Engineer: This site on an RNA polymerase sigma-70 domain-containing protein from Bacillaceae mixes positively charged arginines with oily side chains. How does a nanobody cover the oily surface while accommodating the charges?

The target is MQSLNYEDQALWARWKEWKDPAAGDDLMRRYMPLVTYHVGRISIGLPKSVHKEDLISLGMLGLYDALEKFDPGRDLKFDTYASFRIRGAIIDGLRKEDWLPRTSREKKKK

The starting nanobody is QVQLVESGGGLVQAGGSLRLSCAASGFTEPPDQMYWYRQAPGKEREWVAAIDVASGATEYADSVKGRFTISRDNAKNTVYLQMNSLKPEDTAVYYCYVYQGGEYWGQGTQVTVSA

Predicted starting complex, target first:
Amino acid sequence: MQSLNYEDQALWARWKEWKDPAAGDDLMRRYMPLVTYHVGRISIGLPKSVHKEDLISLGMLGLYDALEKFDPGRDLKFDTYASFRIRGAIIDGLRKEDWLPRTSREKKKK
Amino acid sequence: QVQLVESGGGLVQAGGSLRLSCAASGFTEPPDQMYWYRQAPGKEREWVAAIDVASGATEYADSVKGRFTISRDNAKNTVYLQMNSLKPEDTAVYYCYVYQGGEYWGQGTQVTVSA
């Protein structure tokens, strides 16, 4: 019931069972819109000096981590699982690079 | 304005349990996700658990998986962290966190686990 189409099942089998690099690339391409969606959500309120390319790169690391760790047999949709990893990677990267607005840091410091 | 208020911290012996709460208010729309972080003395703040508001799905740091449970009461806009089988290494200030147009942190609640 959780599997939505035959193509997805075959693609996940190639990736998880055989570590087929072409399957991994296809999954990354398939879910890139999820990365751009979360970049858009997180970029609201960030200074223009923070480039979307950097956020996309961070999100792609999160997506790849999700591909590595996701169990396709779970009763959980991959896009929901991946959203945790994508957002976490972007926010962690923003924090590590000190790209978050100084006003937020100053208010929190109080 | 946006406020996150944690409660439920305290002193507990190893092996014991605590439940933390985070009451959220002032958001113009529901956050996408809500998080628990913790910071032990002399260490960097680290992620502990997350919940996706829309789906209810949860994720955990490896160090707490199987022992901690994050949950949410959508009607009360409150997030909980049930902490079981507590270890001295869990001693930290625990923070509720939301990213929504910026970072929002609660004031933190102290959890102390004695041997």

Analyst: The structures and binding outcomes here are all computed predictions, not measurements. Numbering runs sequentially along each chain, without an antibody scheme.

All three binding loops take part. In CDR1, Glu29 and Asp32 form salt bridges with target Arg41, and Asp32 also pairs with target Arg87. CDR2 lies against target Phe84. In CDR3, Tyr97 and Glu103 engage target Arg95, while Tyr99 sits among hydrophobic side chains.

Engineer: The first round changes the binder's Asp52 to Leu in CDR2 and Tyr99 to Phe in CDR3. What happens?

Analyst: Predicted binding is weaker. Originally, Asp52 rests against target Phe84, while Tyr99 contacts target Ile42, Ile91 and Leu100 and hydrogen-bonds to the Ile42 backbone. The changes remove a charge and a hydroxyl, but the variant cannot be placed reliably, so the cause is unclear.

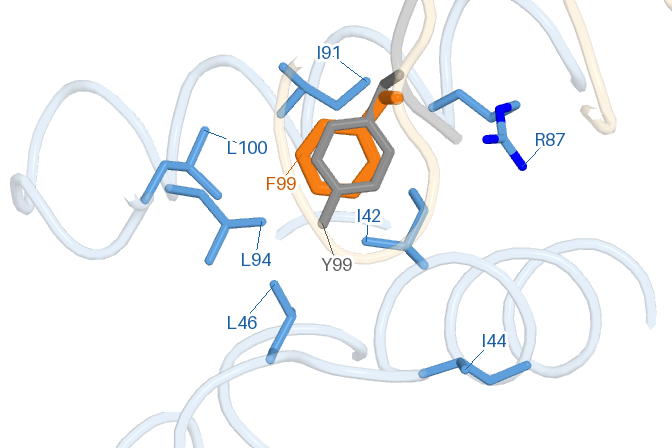
Tyr99 to Phe near target Ile42, Ile91 and Leu100, with the old side chain gray, the new one orange and target residues blue. Throughout, dashed lines are the polar contacts of just the one model drawn; some don't hold up in repeat predictions, and the text doesn't count them.

Engineer: Back on the starting design, what about Tyr99 to Trp and Gly101 to Arg, both in CDR3?

Analyst: That pair makes predicted binding much weaker. Gly101 only grazes target Ile44, and arginine adds bulk and positive charge near an already positive site. That could be costly, but the new contacts are uncertain, and its effect cannot be separated from that of the larger ring.

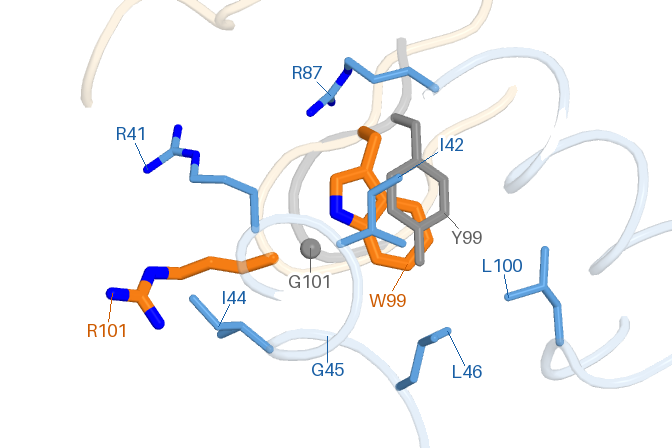
Tyr99 to Trp and Gly101 to Arg, with target Arg41, Ile42, Ile44 and Leu46.

Engineer: And Ala57 to Leu in CDR2, with Tyr97 to Arg in CDR3?

Analyst: Much weaker binding is predicted. Ala57 touches target Thr80, and Tyr97 hydrogen-bonds to target Arg95. Replacing an arginine's partner with another arginine may cause repulsion, though there is no dependable structure to show it.

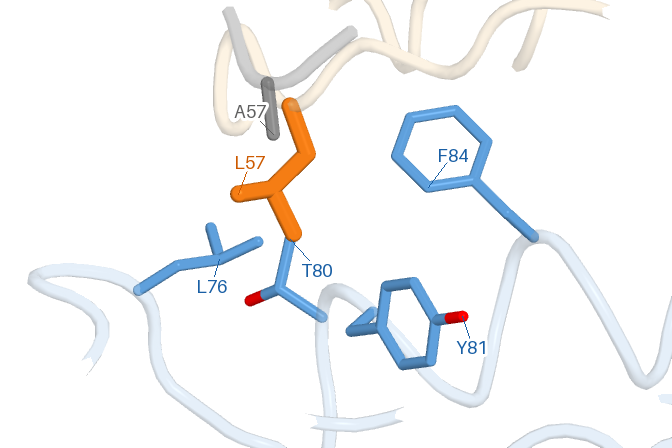
Ala57 to Leu, overlaid on the earlier pose beside target Thr80, Tyr81 and Phe84.

Engineer: What comes of Glu29 to Phe in CDR1 together with Asp52 to Leu?

Analyst: Predicted binding weakens sharply. The binder gives up two acidic side chains, one paired with target Arg41 and one lying against target Phe84. Where their replacements settle is unresolved. Leu52 has now appeared in two weaker variants, though never alone.

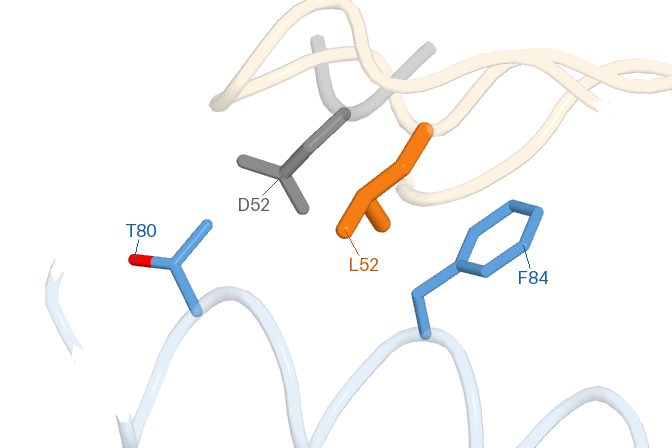
Asp52 to Leu beside target Thr80 and Phe84.

Engineer: How about Ile51 to Val in CDR2 and Tyr99 to Lys?

Analyst: This too is far weaker in the prediction. Ile51 hardly reaches target Phe84, whereas Tyr99 has hydrophobic neighbours that would poorly compensate a lysine for losing water. That is an inference from the starting structure, since the variant's position is uncertain.

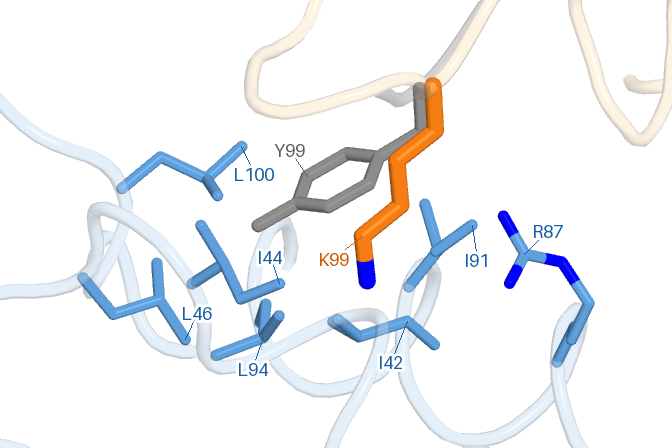
Tyr99 to Lys, overlaid on the earlier pose among target Ile42, Ile91 and Leu100.

Engineer: Suppose the changes are Glu29 to Tyr and Tyr99 to Gln.

Analyst: Expected binding is much weaker, with no trustworthy arrangement of the complex. Tyrosine cannot keep the salt bridge to target Arg41, and glutamine offers a polar amide where a ring met target Ile42 and Ile91. The hydrophobic patch plausibly suits that amide poorly.

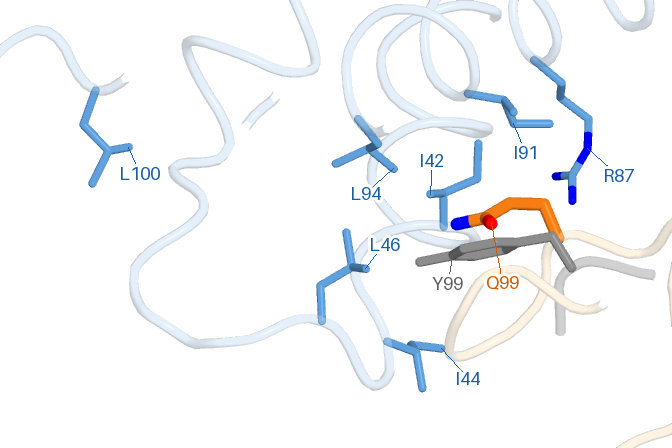
Tyr99 to Gln with target Ile42, Leu46, Ile91 and Leu94.

Engineer: What do Ala50 to Gly in CDR2 and Tyr97 to Ser do?

Analyst: They weaken predicted binding greatly. Glycine removes the methyl group that meets target Phe84, and serine is probably too short to reach target Arg95 as tyrosine does. Either loss could matter, and the new geometry is too uncertain to decide.

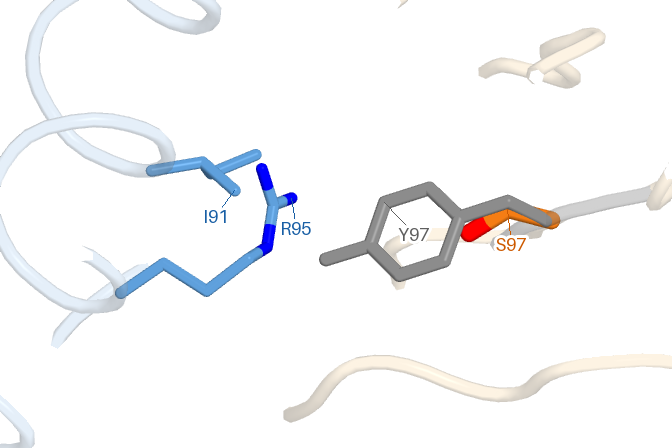
Tyr97 to Ser, overlaid on the earlier pose near target Ile91 and Arg95.

Engineer: And Ala50 to Gln, with Glu103 to Asn in CDR3?

Analyst: Again, predicted binding is much weaker. Glu103 pairs with target Arg95 and leans on target Leu100, and neutral asparagine cannot supply that salt bridge. Glutamine may also crowd target Phe84, although no reliable placement confirms it.

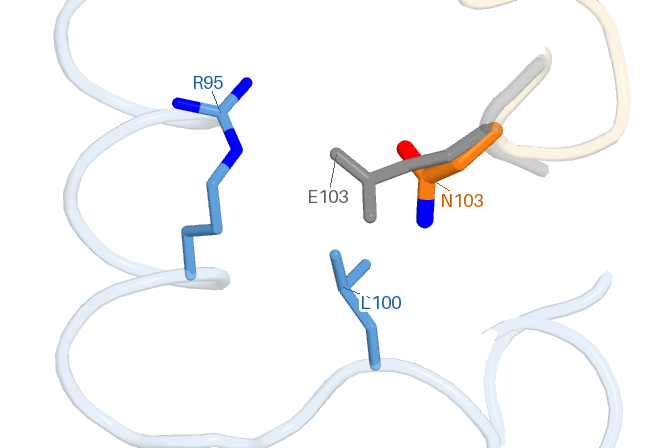
Glu103 to Asn, overlaid on the earlier pose near target Arg95 and Leu100.

Engineer: What about Gln33 to Ile in CDR1, paired with Tyr99 to Trp?

Analyst: The prediction is far weaker binding, so the starting design remains the best so far. Gln33 lies against target Phe84, where branched isoleucine would bring a different shape and no amide. With position 99 also enlarged and the new contacts unresolved, neither change can be singled out.

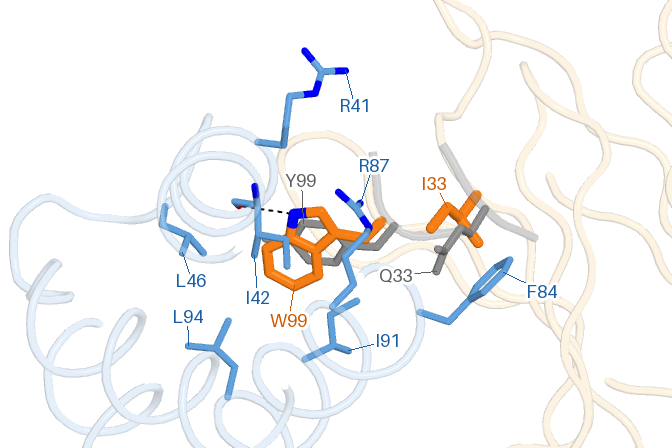
Gln33 to Ile and Tyr99 to Trp, with target Ile42, Phe84, Arg87 and Ile91.

Engineer: How does Glu29 to Phe fare with Tyr99 to Phe?

Analyst: Predicted binding is much stronger, and this becomes the best design so far. Phe29 trades the salt bridge with target Arg41 for contact with target Ile44. Phe99 loses the hydrogen bonds to target Ile42 and Arg87, but still packs against Ile42, Ile91 and Leu100 and adds Leu46 and Leu94. Binder Glu103 also gains packing against target Arg95.

Burying more oily surface seems to outweigh the lost polar bonds. Each change appeared earlier in a weaker variant alongside Asp52 to Leu, so either Leu52 is harmful or the two phenylalanines work best together.

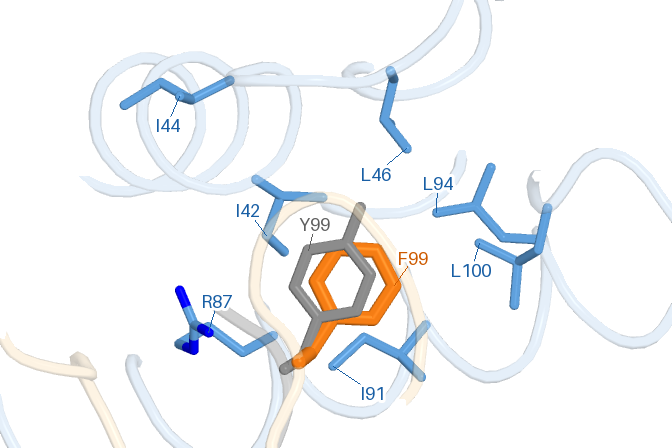
Tyr99 to Phe among target Ile42, Leu46, Ile91, Leu94 and Leu100.

Engineer: Carrying both forward, what follows from Glu59 to Phe in CDR2 and Phe99 to Trp?

Analyst: Binding is predicted to be stronger, making this the best design so far. Phe59 gives up a salt bridge with target Arg74, keeps contact with target Tyr81 and Phe84, and adds Leu76 and Thr80. Trp99 retains the hydrophobic contacts and restores a hydrogen bond to the target's Ile42 backbone, which its ring NH can donate.

Elsewhere, the backbone of binder Pro30 hydrogen-bonds to target Arg41, and framework Trp47 meets target Phe84. Binder Gln33 and Ala57 lose contact with target Arg87 and Phe84, respectively. The gain belongs to the pair, but it shows that Trp99 can be accommodated despite the earlier rounds.

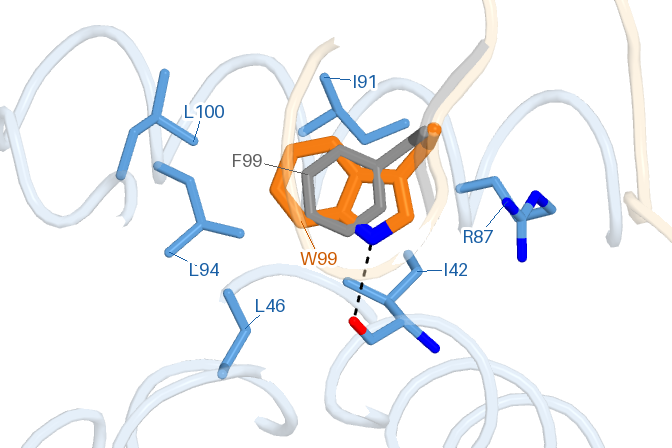
Phe99 to Trp among target Ile42, Leu46, Ile91, Leu94 and Leu100.

Engineer: Building on Phe29, Phe59 and Trp99, what about Phe29 to Leu and Tyr35 to Phe, both in CDR1?

Analyst: Predicted binding becomes much weaker. In the best design so far, Phe29 covers target Arg41 and Ile44, while Tyr35 only brushes target Phe84, Arg87 and Ile91. Losing the flat ring at 29 or the hydroxyl at 35 may matter, but the variant has no dependable placement.

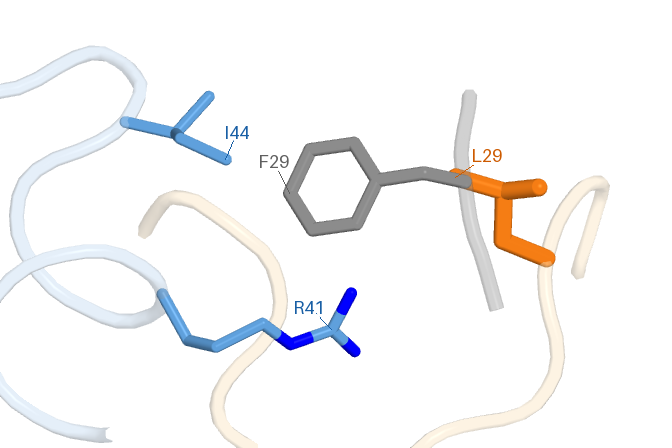
Phe29 to Leu beside target Arg41 and Ile44.

Engineer: And Phe29 to Arg with Phe59 to Leu?

Analyst: Modelled binding is weaker. Arg29 puts a positive charge near target Arg41, and Leu59 keeps target Tyr81 and Phe84 but loses Leu76 and Thr80. The binder shifts, its Pro30 and Trp47 contacts disappear, and its Lys65 approaches target Arg74. Repulsion and thinner packing probably outweigh the contact that Gln33 regains with target Arg87.

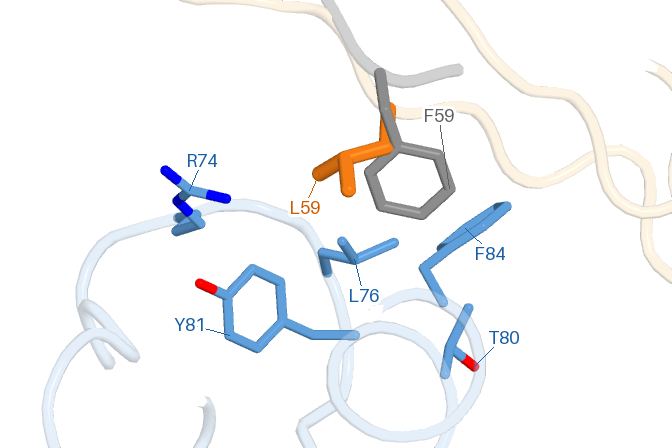
Phe59 to Leu with target Arg74, Leu76, Thr80, Tyr81 and Phe84.

Engineer: In CDR3, what happens with Gly102 to Tyr and Glu103 to Asp?

Analyst: Far weaker binding is expected. Position 102 makes no lasting target contact before or after. Asp103 keeps the salt bridge to target Arg95 but loses glutamate's packing against Arg95 and Leu100. The binder moves, and its framework Tyr37 loses a hydrogen bond to that arginine, while its Gln33 gains target Arg87. Side-chain length may matter as well as charge, though replacing glycine could also strain the loop.

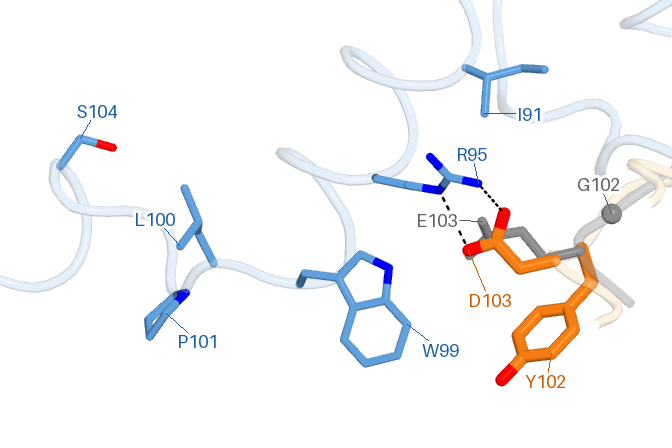
Gly102 to Tyr and Glu103 to Asp, with target Arg95, Leu100 and Pro101.

Engineer: What about Ala50 to Gly with Gly102 to Leu?

Analyst: They leave predicted binding much weaker. The methyl against target Phe84 is removed, and a flexible glycine is replaced. No credible placement emerges, and since Gly102 has no steady target partner, contacts cannot explain its part.

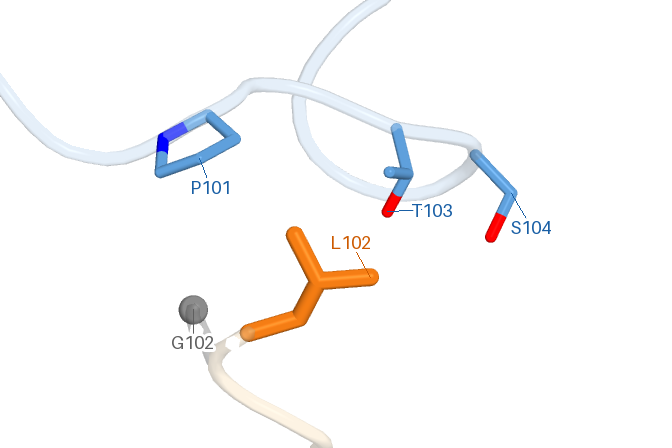
Gly102 to Leu near target Pro101, Thr103 and Ser104.

Engineer: How do Gln33 to Arg and Trp99 to Ile fare?

Analyst: Binding comes out much weaker in the prediction. Isoleucine is hydrophobic but lacks tryptophan's broad face and its donor for the target's Ile42 backbone. Arg33 replaces a neutral neighbour of target Phe84 and might repel target Arg87. Both ideas are tentative, because the complex is poorly defined.

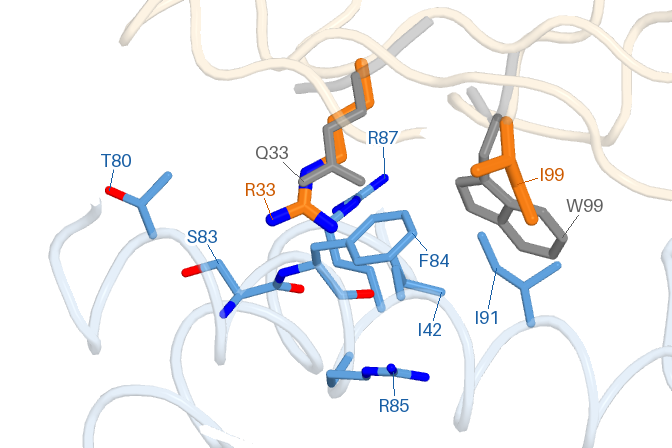
Gln33 to Arg and Trp99 to Ile, overlaid on the earlier pose with target Ile42, Phe84, Arg87 and Ile91.

Engineer: And Gln33 to Leu with Phe59 to Leu?

Analyst: Predicted binding is weaker. Leu33 keeps target Phe84 and adds Arg87, but Leu59 again falls short of target Leu76 and Thr80. Binder Tyr37 and Trp47 lose their contacts, and binder Lys65 nears the like-charged target Arg74. The similar losses in both Leu59 variants suggest that a ring fills this spot better.

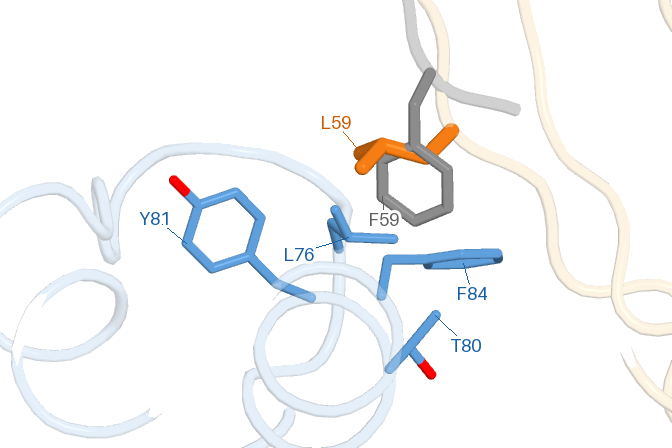
Phe59 to Leu beside target Leu76, Thr80, Tyr81 and Phe84.

Engineer: What results from Phe59 to Asn and Gly101 to Tyr?

Analyst: Much weaker predicted binding. Of the ring's target contacts, Asn59 retains only Phe84. Tyr101 rests on target Ile44, which glycine merely skimmed, and binder Gln33 and Asp52 pick up target Arg87 and Phe84, respectively. Those gains apparently cannot offset the reduced packing at 59 and the lost contacts of binder Pro30 and Trp47.

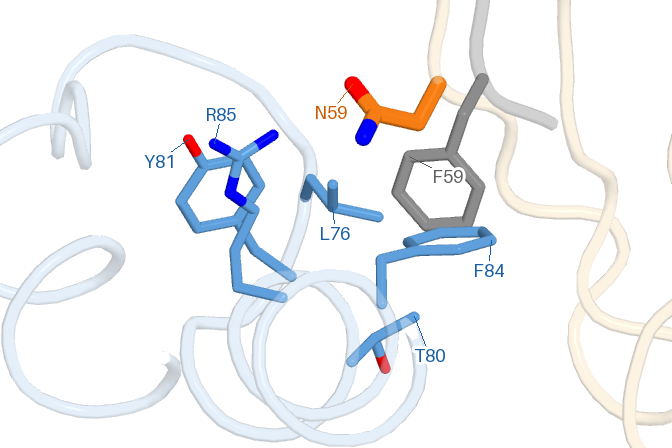
Phe59 to Asn beside target Leu76, Thr80, Tyr81 and Phe84.

Engineer: What about Gln33 to Phe with Ala50 to Ile?

Analyst: The pair is predicted to bind far more weakly. Both original side chains touch target Phe84, so enlarging them together may overcrowd it. The variant's placement is too doubtful to confirm a clash.

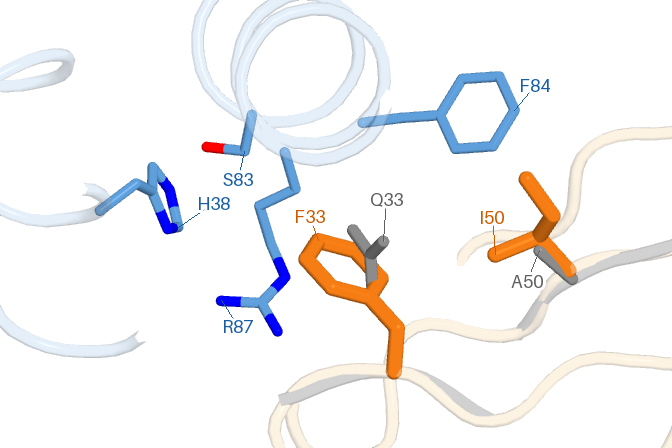
Gln33 to Phe and Ala50 to Ile, overlaid on the earlier pose near target Ser83, Phe84 and Arg87.

Engineer: Which design is best overall?

Analyst: The one from round eleven, which differs from the start by Glu29 to Phe, Glu59 to Phe and Tyr99 to Trp. Its predicted binding is much stronger than the starting design's, and its interface is modelled with confidence.

Its sequence is QVQLVESGGGLVQAGGSLRLSCAASGFTFPPDQMYWYRQAPGKEREWVAAIDVASGATFYADSVKGRFTISRDNAKNTVYLQMNSLKPEDTAVYYCYVWQGGEYWGQGTQVTVSA

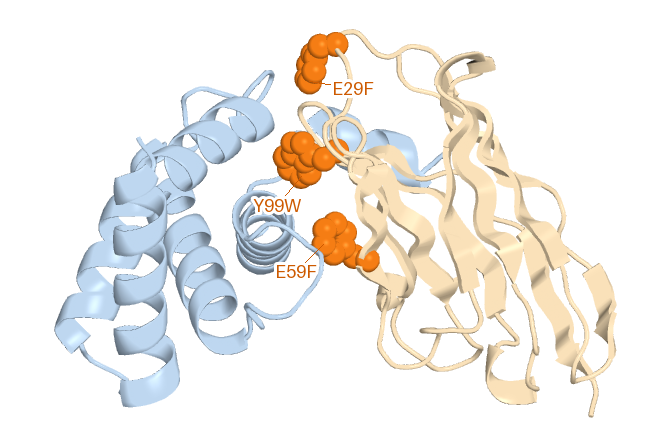
The whole final complex, with the target pale blue, the binder pale orange and the side chains that differ from the start as orange spheres.

Engineer: So what does this target want from a binder?

Analyst: The predictions favor aromatic rings on its hydrophobic patches. Binder Phe29 covers target Arg41 and Ile44, and Phe59 spans target Leu76, Thr80, Tyr81 and Phe84. At 99, Phe or Trp fits among target Ile42, Leu46, Ile91, Leu94 and Leu100, with Trp adding a backbone hydrogen bond.

They also favor keeping polar partners for the arginines: binder Asp32 for target Arg41 and Arg87, and binder Tyr37, Tyr97 and Glu103 for target Arg95. Around target Phe84, the best design retains Gln33, Trp47 and a small Ala50.

Because every change comes in a pair, the cautions are inferences. The predictions disfavor new positive charges near the target's arginines, Leu at binder position 52, replacing the glycines at 101 and 102, resizing Ala50, shortening Glu103, and giving up the rings at 29, 59 or 99.